The target is a bacterial ferritin/DPS domain-containing protein.

Target sequence: MSKAKTDKTAPELDTPTDLSPDAVNKISTALNTLLADAFALYLKTKNFHWHVSGRHFHDYHEMLDEQSDAIFATTDQLAERVRKLGGTTLKSVSQISKLQTIKDNNEEYVPPREMLRELMEDNKHIAAAMRKAHGLCDDNDDPATAGLLETFIDETERRTWFLFEASRQEGSNAA

Starting minibinder sequence: SRAEVEARMDSLVNQFSEEVNRIYKNNGPKEAARKFRAAYARYKAKIERLARENGMEREAKAFLRELRDIFRYYLRKVQ

The predicted pose of the binder on its target:
């Protein structure tokens, strides 16, 4: 007896779909990596929100809180999309740690400008990963997932933009 | 004006931050550390001269502290 084409999915979790098992597997794998990165980036953005200091404290503290909330809001939508496709999703911190591509920053002190630069680069990285996953969805006839990713790409690129502008400080944007 | 001079000092700190990040990404640890020190000396001198020319040495202290903090952060990353 050969292994089933979806041997990772318990029968109780095998949501019906007209997508091929191969399509479900490829898309779910991509979304689970994005989900791991969403959790990792959420925590990293919160870390910097808690630890930011200096002359721009109020603005950075508030912006990073808002950005972390926006990132966290995507986690349920990503996880539930995997379930709607018939896949299964992440279950634990250890699985997040194994799949994330975002690098943690455990330094005791991070200068505020470097916090913003690092988060800007992370958001840019995730937007690129979402764009690749979008192409996969197109190739596998999953317009619903593609549409979700389009919304998330725009939101992520907005965060990148705000981080870029904030990192340029008052000298570039003051008038 | 004083606000314009402070904006220029802030811009120099930002330029230093961008330069040390590029050095970090493009060099091995020993070469990066050498280049960090060279860049730090240059930007420190630029901020000090700008402050001196405008009688703003007291205001420059905050910018010089920030410059040093960024410098120390990047040195730690390559040690």
């Amino acid at each position: 007896m050969s292994k089933a084409k979806t041997d990772k999915t318990a029968p109780e979790l095998d949501t019906p779909t007209d997508l091929s098992p191969d399509a479900v597997n490829k898309i779910s794998t991509a979304l689970n990596t994005l989900l791991a990165d969403a959790f990792a980036l959420y925590l990293k953005t919160k870390n910097f929100h808690w630890h930011v200091s200096g002359r721009h404290f109020h603005d950075y503290h508030e912006m990073l809180d808002e950005q972390s909330d926006a990132i966290f809001a995507t986690t349920d939508q990503l996880a539930e999309r995997v379930r709607k496709l018939g896949g299964t999703t992440l279950k634990s911190v250890s699985q997040i740690s194994k799949l994330q591509t975002i690098k943690d920053n455990n330094e005791e002190y991070v200068p505020p400008r470097e916090m913003l630069r690092e988060l800007m680069e992370d958001n840019k990285h995730i937007a690129a990963a979402m764009r690749k996953a979008h192409g996969l969805c197109d190739d596998n006839d999953d317009p619903a997932t593609a549409g979700l990713l389009e919304t998330f790409i725009d939101e992520t690129e907005r965060r990148t933009w705000f981080l870029f502008e904030a990192s340029r400080q008052e000298g570039s944007n003051a008038a | 004006s004083r606000a314009e001079v402070e904006a220029r000092m802030d811009s120099l700190v930002n330029q230093f931050s961008e330069e040390v990040n590029r050095i970090y990404k493009n060099n091995g640890p020993k070469e990066a550390a050498r280049k960090f020190r060279a860049a730090y000396a240059r930007y420190k001198a630029k901020i000090e001269r700008l402050a001196r020319e405008n009688g703003m040495e007291r205001e420059a202290k905050a910018f010089l502290r920030e410059l040093r903090d960024i410098f120390r952060y990047y040195l730690r990353k390559v040690q």

Every structure and outcome here is a computed prediction, not a measurement.

What does changing the binder's Lys25 to Glu, Ile70 to Val and Tyr74 to Ala do to the interaction?

Result: It is predicted to loosen greatly, so the starting design remains the parent, the design on which the next step builds. In the parent, Lys25 on helix 1 pairs with target Glu121, while Ile70 and Tyr74 on helix 3 rest against target Pro111 and Glu114, respectively. The variant cannot be placed reliably, so charge repulsion and lost packing are only plausible causes.

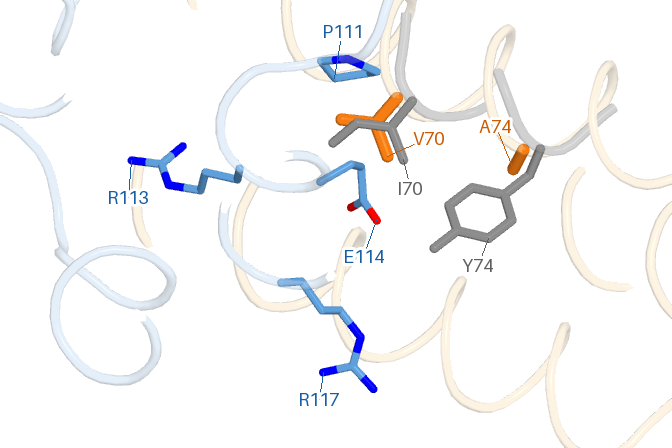
Ile70 to Val and Tyr74 to Ala near target Pro111 and Glu114, with old side chains gray, new ones orange and target residues blue. These views use one predicted model apiece and draw its polar contacts as dashes; the text follows the consensus of the predictions, so the two can differ.

Is a binder with Ala7 to Asp, Lys25 to Ile and Glu66 to Gln likely to gain or lose affinity?

Result: It is expected to lose a great deal, and the parent stays. Two charges disappear: Lys25, which pairs with target Glu121, and Glu66 on helix 3, which pairs with target Arg113. Ala7 on helix 1 only grazes target Gly171. Losing the salt bridges may be the cause, but no dependable bound structure emerges.

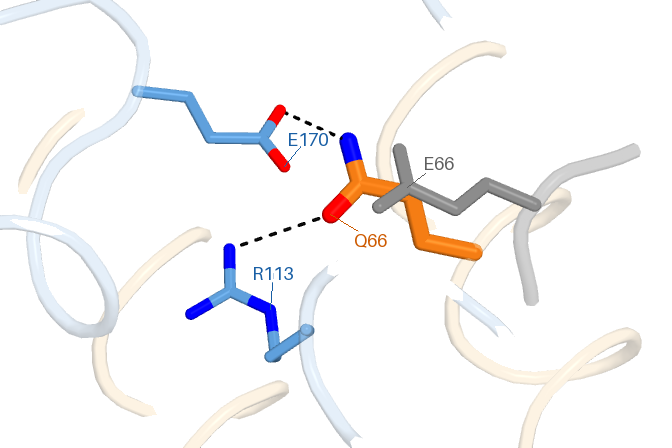
Glu66 to Gln, with target Arg113 and Glu170.

Suppose a colleague thinks Glu18 to Asp, on the binder's helix 1, weakens binding. Do you agree?

Result: Predicted binding is comparable, and the parent is kept. Glu18 hardly reaches target Arg117, whereas Asp forms a salt bridge with it, and binder Asn14 gains a hydrogen bond to target Arg113. These contacts do not explain the unchanged outcome.

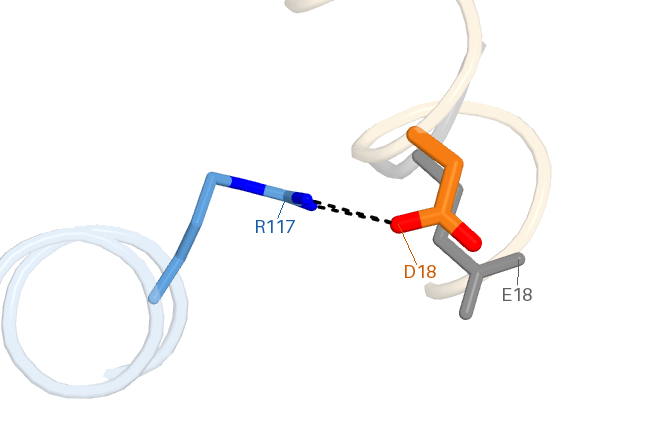
Glu18 to Asp beside target Arg117.

How is binding affected by Ser17 to Leu, on the same helix?

Result: Positively, by prediction, and this variant becomes the parent. Ser17 hydrogen-bonds to target Glu114 and Arg117; Leu instead lies against target Arg113 and Arg117. Nearby, binder Asn14 gains hydrogen bonds to target Arg113 and the Ser167 backbone, and binder Asn21 to target Arg117. Arginine has a hydrocarbon stem beneath its charged tip, which probably makes a good surface for leucine.

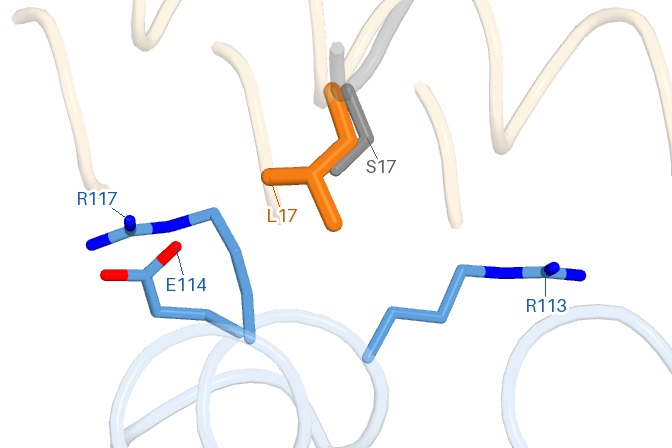
Ser17 to Leu among target Arg113, Glu114 and Arg117.

Would you call the binder mutations Asp10 to Glu, Asn14 to Gln and Phe63 to Asp a gain or a loss?

Result: A predicted gain, and all three pass into the new parent. On helix 1, the longer Glu10 keeps the salt bridges to target Arg55 and Arg113, adds packing against both, and hydrogen-bonds to target His56. Gln14 retains the hydrogen bond to target Arg113 and trades the one to target Ser167 for packing. On helix 3, Asp63 replaces an aromatic contact with target Arg55 by a salt bridge. Binder Val13 loses touch with target Arg113. Better matching of acids to arginines may explain the gain, though no mutation can take the credit alone.

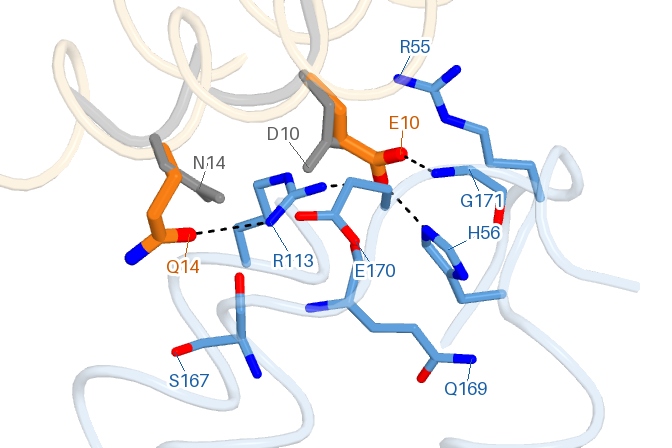
Asp10 to Glu and Asn14 to Gln, with target Arg55, His56, Arg113 and Ser167.

What happens to the interaction when the binder takes Ala7 to Lys, Leu17 to Trp and Lys25 to Arg?

Result: The modelled interaction loosens sharply, and the parent stands. There, Ala7 touches target Glu170, Leu17 fits against target Arg113 and Arg117, and Lys25 pairs with target Glu121. Tryptophan may be too bulky for leucine's place, but without a trustworthy model of the complex that remains a guess.

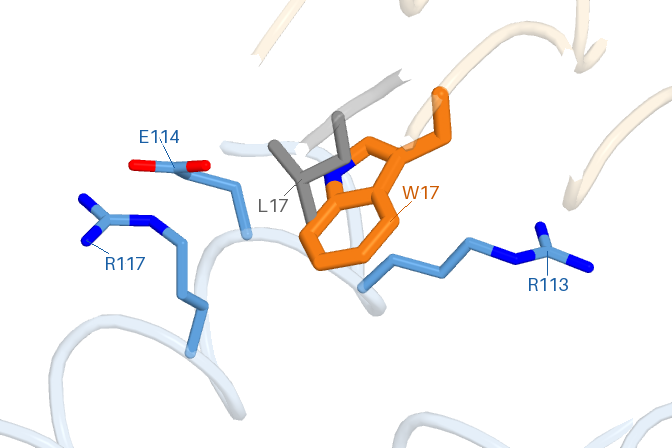
Leu17 to Trp, with target Arg113, Glu114 and Arg117.

Should we expect Tyr74 to Trp in the binder to raise or lower affinity?

Result: Predicted affinity falls, so Tyr stays. Tyrosine leans on target Glu114 and hydrogen-bonds to both it and target Arg117. Tryptophan touches both but bonds to neither, and binder Tyr73 loses its hydrogen bond to target Glu118. A larger ring apparently cannot make up for the hydroxyl.

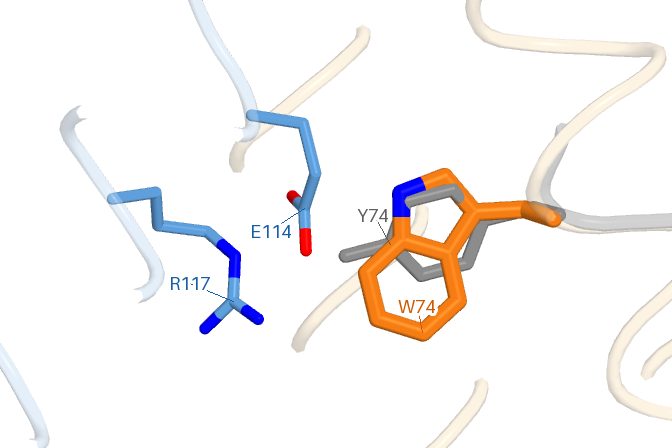
Tyr74 to Trp beside target Glu114 and Arg117.

Is it true that Glu6 to Met, early in the binder's helix 1, makes binding poorer?

Result: No, computed binding is about the same, and the parent is unchanged. Glu6 merely brushes target Asn173, and Met does the same to target Gly171. Binder Leu17 picks up contact with target Glu114. Position 6 seems too peripheral to matter much.

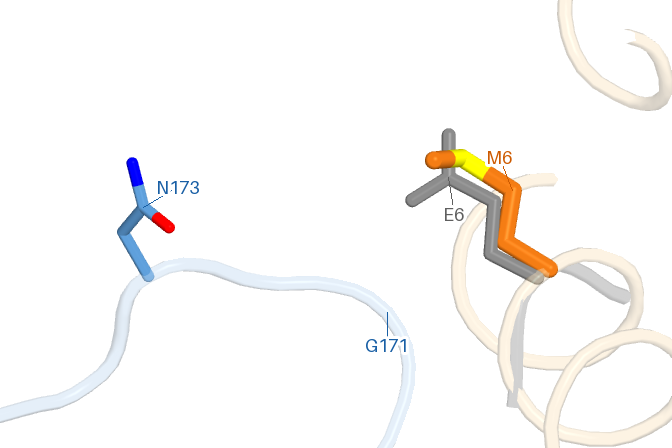
Glu6 to Met near target Gly171 and Asn173.

How does binding respond to Gln14 to Phe together with Ala62 to Leu in the binder?

Result: Negatively, in the prediction, and neither is kept. Phe14 lies against target Ser167 and Arg168 but gives up glutamine's hydrogen bond to target Arg113. Leu62 on helix 3 meets target Arg55, which alanine scarcely reaches. Binder Glu66 also loses its salt bridge to target Arg113, so the added packing probably fails to repay the lost polar contacts.

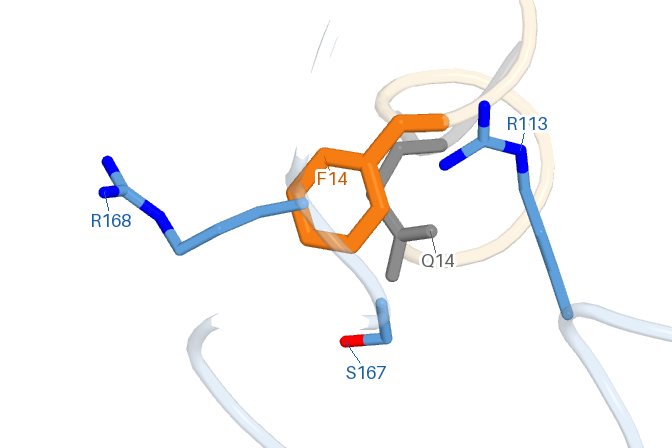
Gln14 to Phe, with target Arg113, Ser167 and Arg168.

In your view, does the binder gain or lose from Ala7 to Glu, Lys25 to Ile and Asp63 to Ser?

Result: It is predicted to lose, and the parent remains. Glu7 brings a negative charge beside target Glu170, Ile25 abandons the salt bridge to target Glu121, and Ser63 holds target Arg55 by a hydrogen bond instead of a salt bridge. Each could worsen the charge match, but their effects cannot be separated.

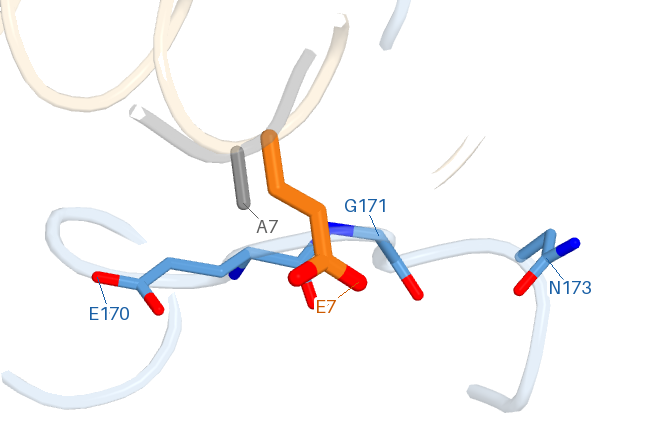
Ala7 to Glu near target Glu170, Gly171 and Asn173.

What do the binder mutations Glu10 to Asp and Tyr74 to Arg do to the interaction?

Result: They loosen it greatly in the model and are dropped. The shorter Asp10 keeps the salt bridge to target Arg113 but loses target Arg55 and His56, and sits near the like charge of target Glu170. Arg74 pairs with target Glu114, yet replaces tyrosine's hydrogen bond to target Arg117 with a likely repulsion. A new salt bridge has to be judged along with its neighbours.

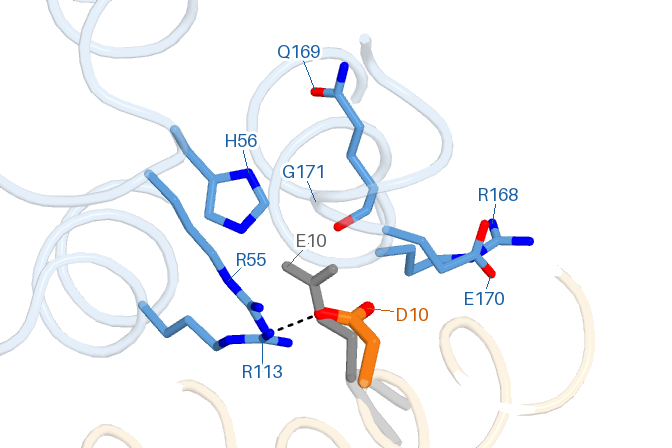
Glu10 to Asp, with target Arg55, His56, Arg113 and Glu170.

Is affinity likely to rise or fall with Ala3 to Pro, Glu10 to Arg and Asn21 to Leu, all on the binder's helix 1?

Result: It is expected to fall steeply, so we keep the parent. No reliable binding arrangement is found, leaving us to infer why. Arg10 puts a positive charge where glutamate pairs with target Arg55 and Arg113, and Leu21 cannot make asparagine's hydrogen bond to target Arg117. Ala3 only skims target Asn173, though proline could disturb the helix.

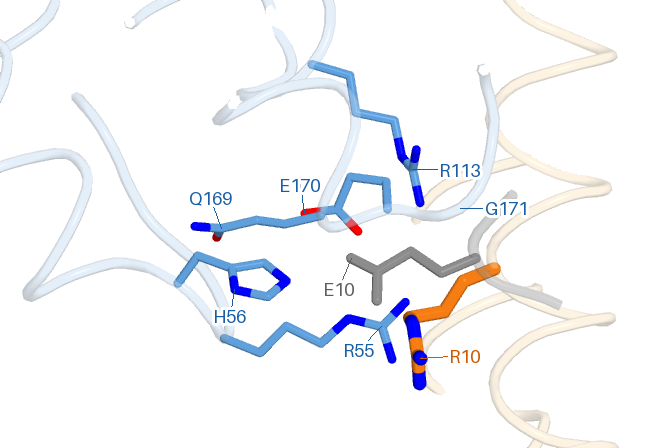
Glu10 to Arg, with target Arg55, His56 and Arg113.

A colleague suspects that Asn21 to Asp and Ala62 to Glu make the binder hold more weakly. Is that so?

Result: No, it is predicted to bind more strongly, and it becomes the parent. Asp21 turns a hydrogen bond with target Arg117 into a salt bridge, despite lying near target Glu121. Glu62 settles against target Arg55, and binder Lys77 gains a salt bridge to target Glu114, though close to target Arg117. The new attractions seem to outweigh the repulsions; neither mutation is tested alone.

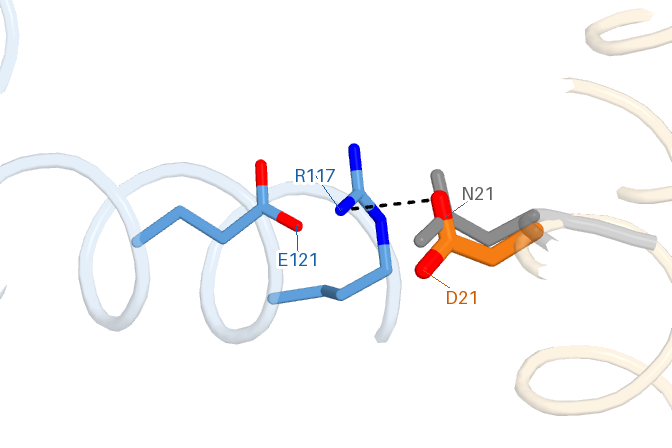
Asn21 to Asp beside target Arg117 and Glu121.

How is binding affected when the binder takes Glu10 to Thr and Tyr73 to Trp?

Result: Very negatively, by prediction, and both are discarded. Threonine lacks the charge and reach that Glu10 uses at target Arg55 and Arg113. Tyr73 on helix 3 covers target Glu107, Val110, Pro111 and Glu114 and hydrogen-bonds to target Asn105 and Glu118, a fit tryptophan may not reproduce. The variant's placement is too uncertain to say more.

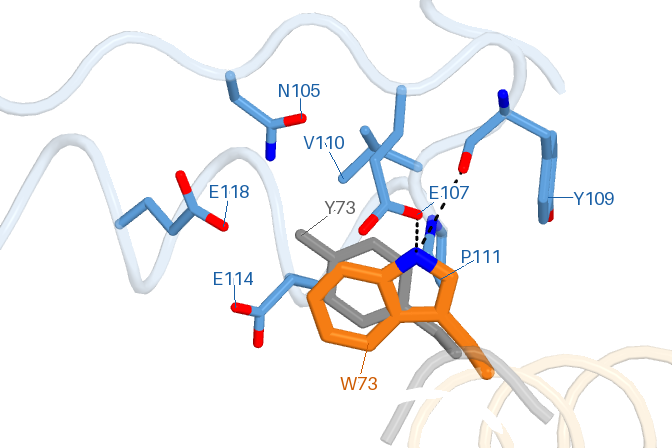
Tyr73 to Trp, with target Asn105, Glu107, Val110, Pro111, Glu114 and Glu118.

Would you judge Glu6 to Asp, Glu66 to Asp and Tyr74 to Arg a gain or a loss for the binder?

Result: A large predicted loss, leaving the parent in place. Asp6 stays at the fringe. Asp66 keeps the salt bridge to target Arg55 but no longer reaches target Arg113. Arg74 again pairs with target Glu114 at the cost of tyrosine's contacts, while binder Lys77 loses that partner and binder Tyr73 its bond to target Glu118. Both Arg74 variants fare badly, which suggests, without isolating it, that arginine suits this position poorly.

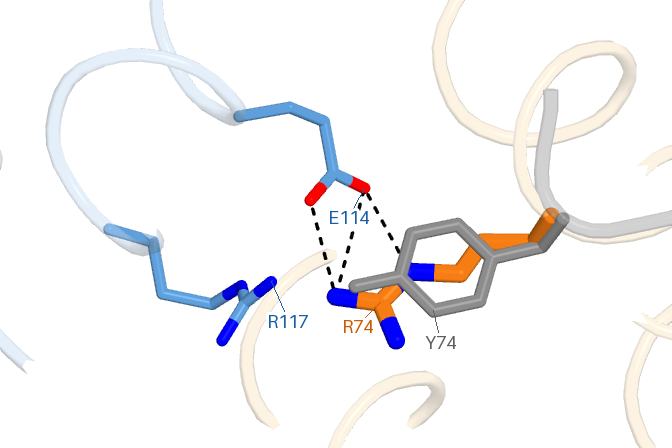
Tyr74 to Arg beside target Glu114 and Arg117.

What becomes of the interaction with Glu10 to Asp, Leu17 to Ser and Asp21 to Phe in the binder?

Result: It is computed to loosen greatly, and the parent is retained. Asp10 bridges target Arg55 and Arg113 this time, but loses the hydrogen bonds to target His56 and the Gly171 backbone and lies near the like charge of target Glu170. Ser17 exchanges leucine's packing for hydrogen bonds, undoing an earlier gain. Phe21 touches target Arg117 without a salt bridge, and binder Lys25 parts from target Glu121. Several losses probably add up.

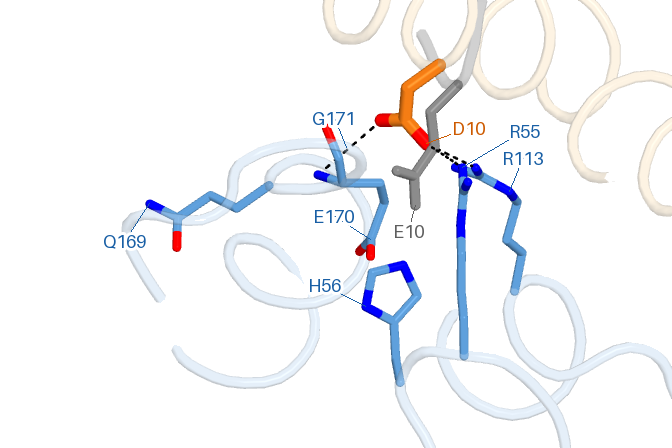
Glu10 to Asp, with target Arg55, His56, Arg113, Glu170 and Gly171.

The best design overall carries Asp10 to Glu, Asn14 to Gln, Ser17 to Leu, Asn21 to Asp, Ala62 to Glu and Phe63 to Asp. It is predicted to bind far better than the start, with a confidently modelled interface.

Final sequence: SRAEVEARMESLVQQFLEEVDRIYKNNGPKEAARKFRAAYARYKAKIERLARENGMEREAKEDLRELRDIFRYYLRKVQ

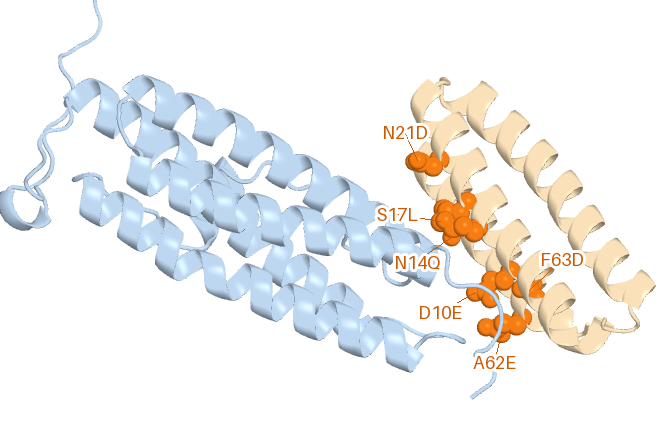
The whole final complex, target pale blue and binder pale orange, with side chains that differ from the start as orange spheres.

So what does this target want from a binder? The predictions favor acids facing its Arg55, Arg113 and Arg117: a glutamate with enough reach at binder position 10, Asp21, and a helix 3 cluster at 62, 63 and 66. Among these they favor a hydrogen-bonding amide at 14 and a medium-sized hydrophobic side chain at 17, where leucine gives the only gain traced to a single mutation. The best design also keeps Ile70 against target Pro111, tyrosines at 73 and 74 that both pack and hydrogen-bond, and Lys25, Arg76 and Lys77 opposite target Glu121, Glu107 and Glu114, respectively.

The predictions argue against replacing binder Tyr74. On the less direct evidence of combined mutations, they also disfavor shortening or removing the acids at 10 and 66, putting bulky aromatics at 14, 17 or 21, and giving up Lys25 or Tyr73.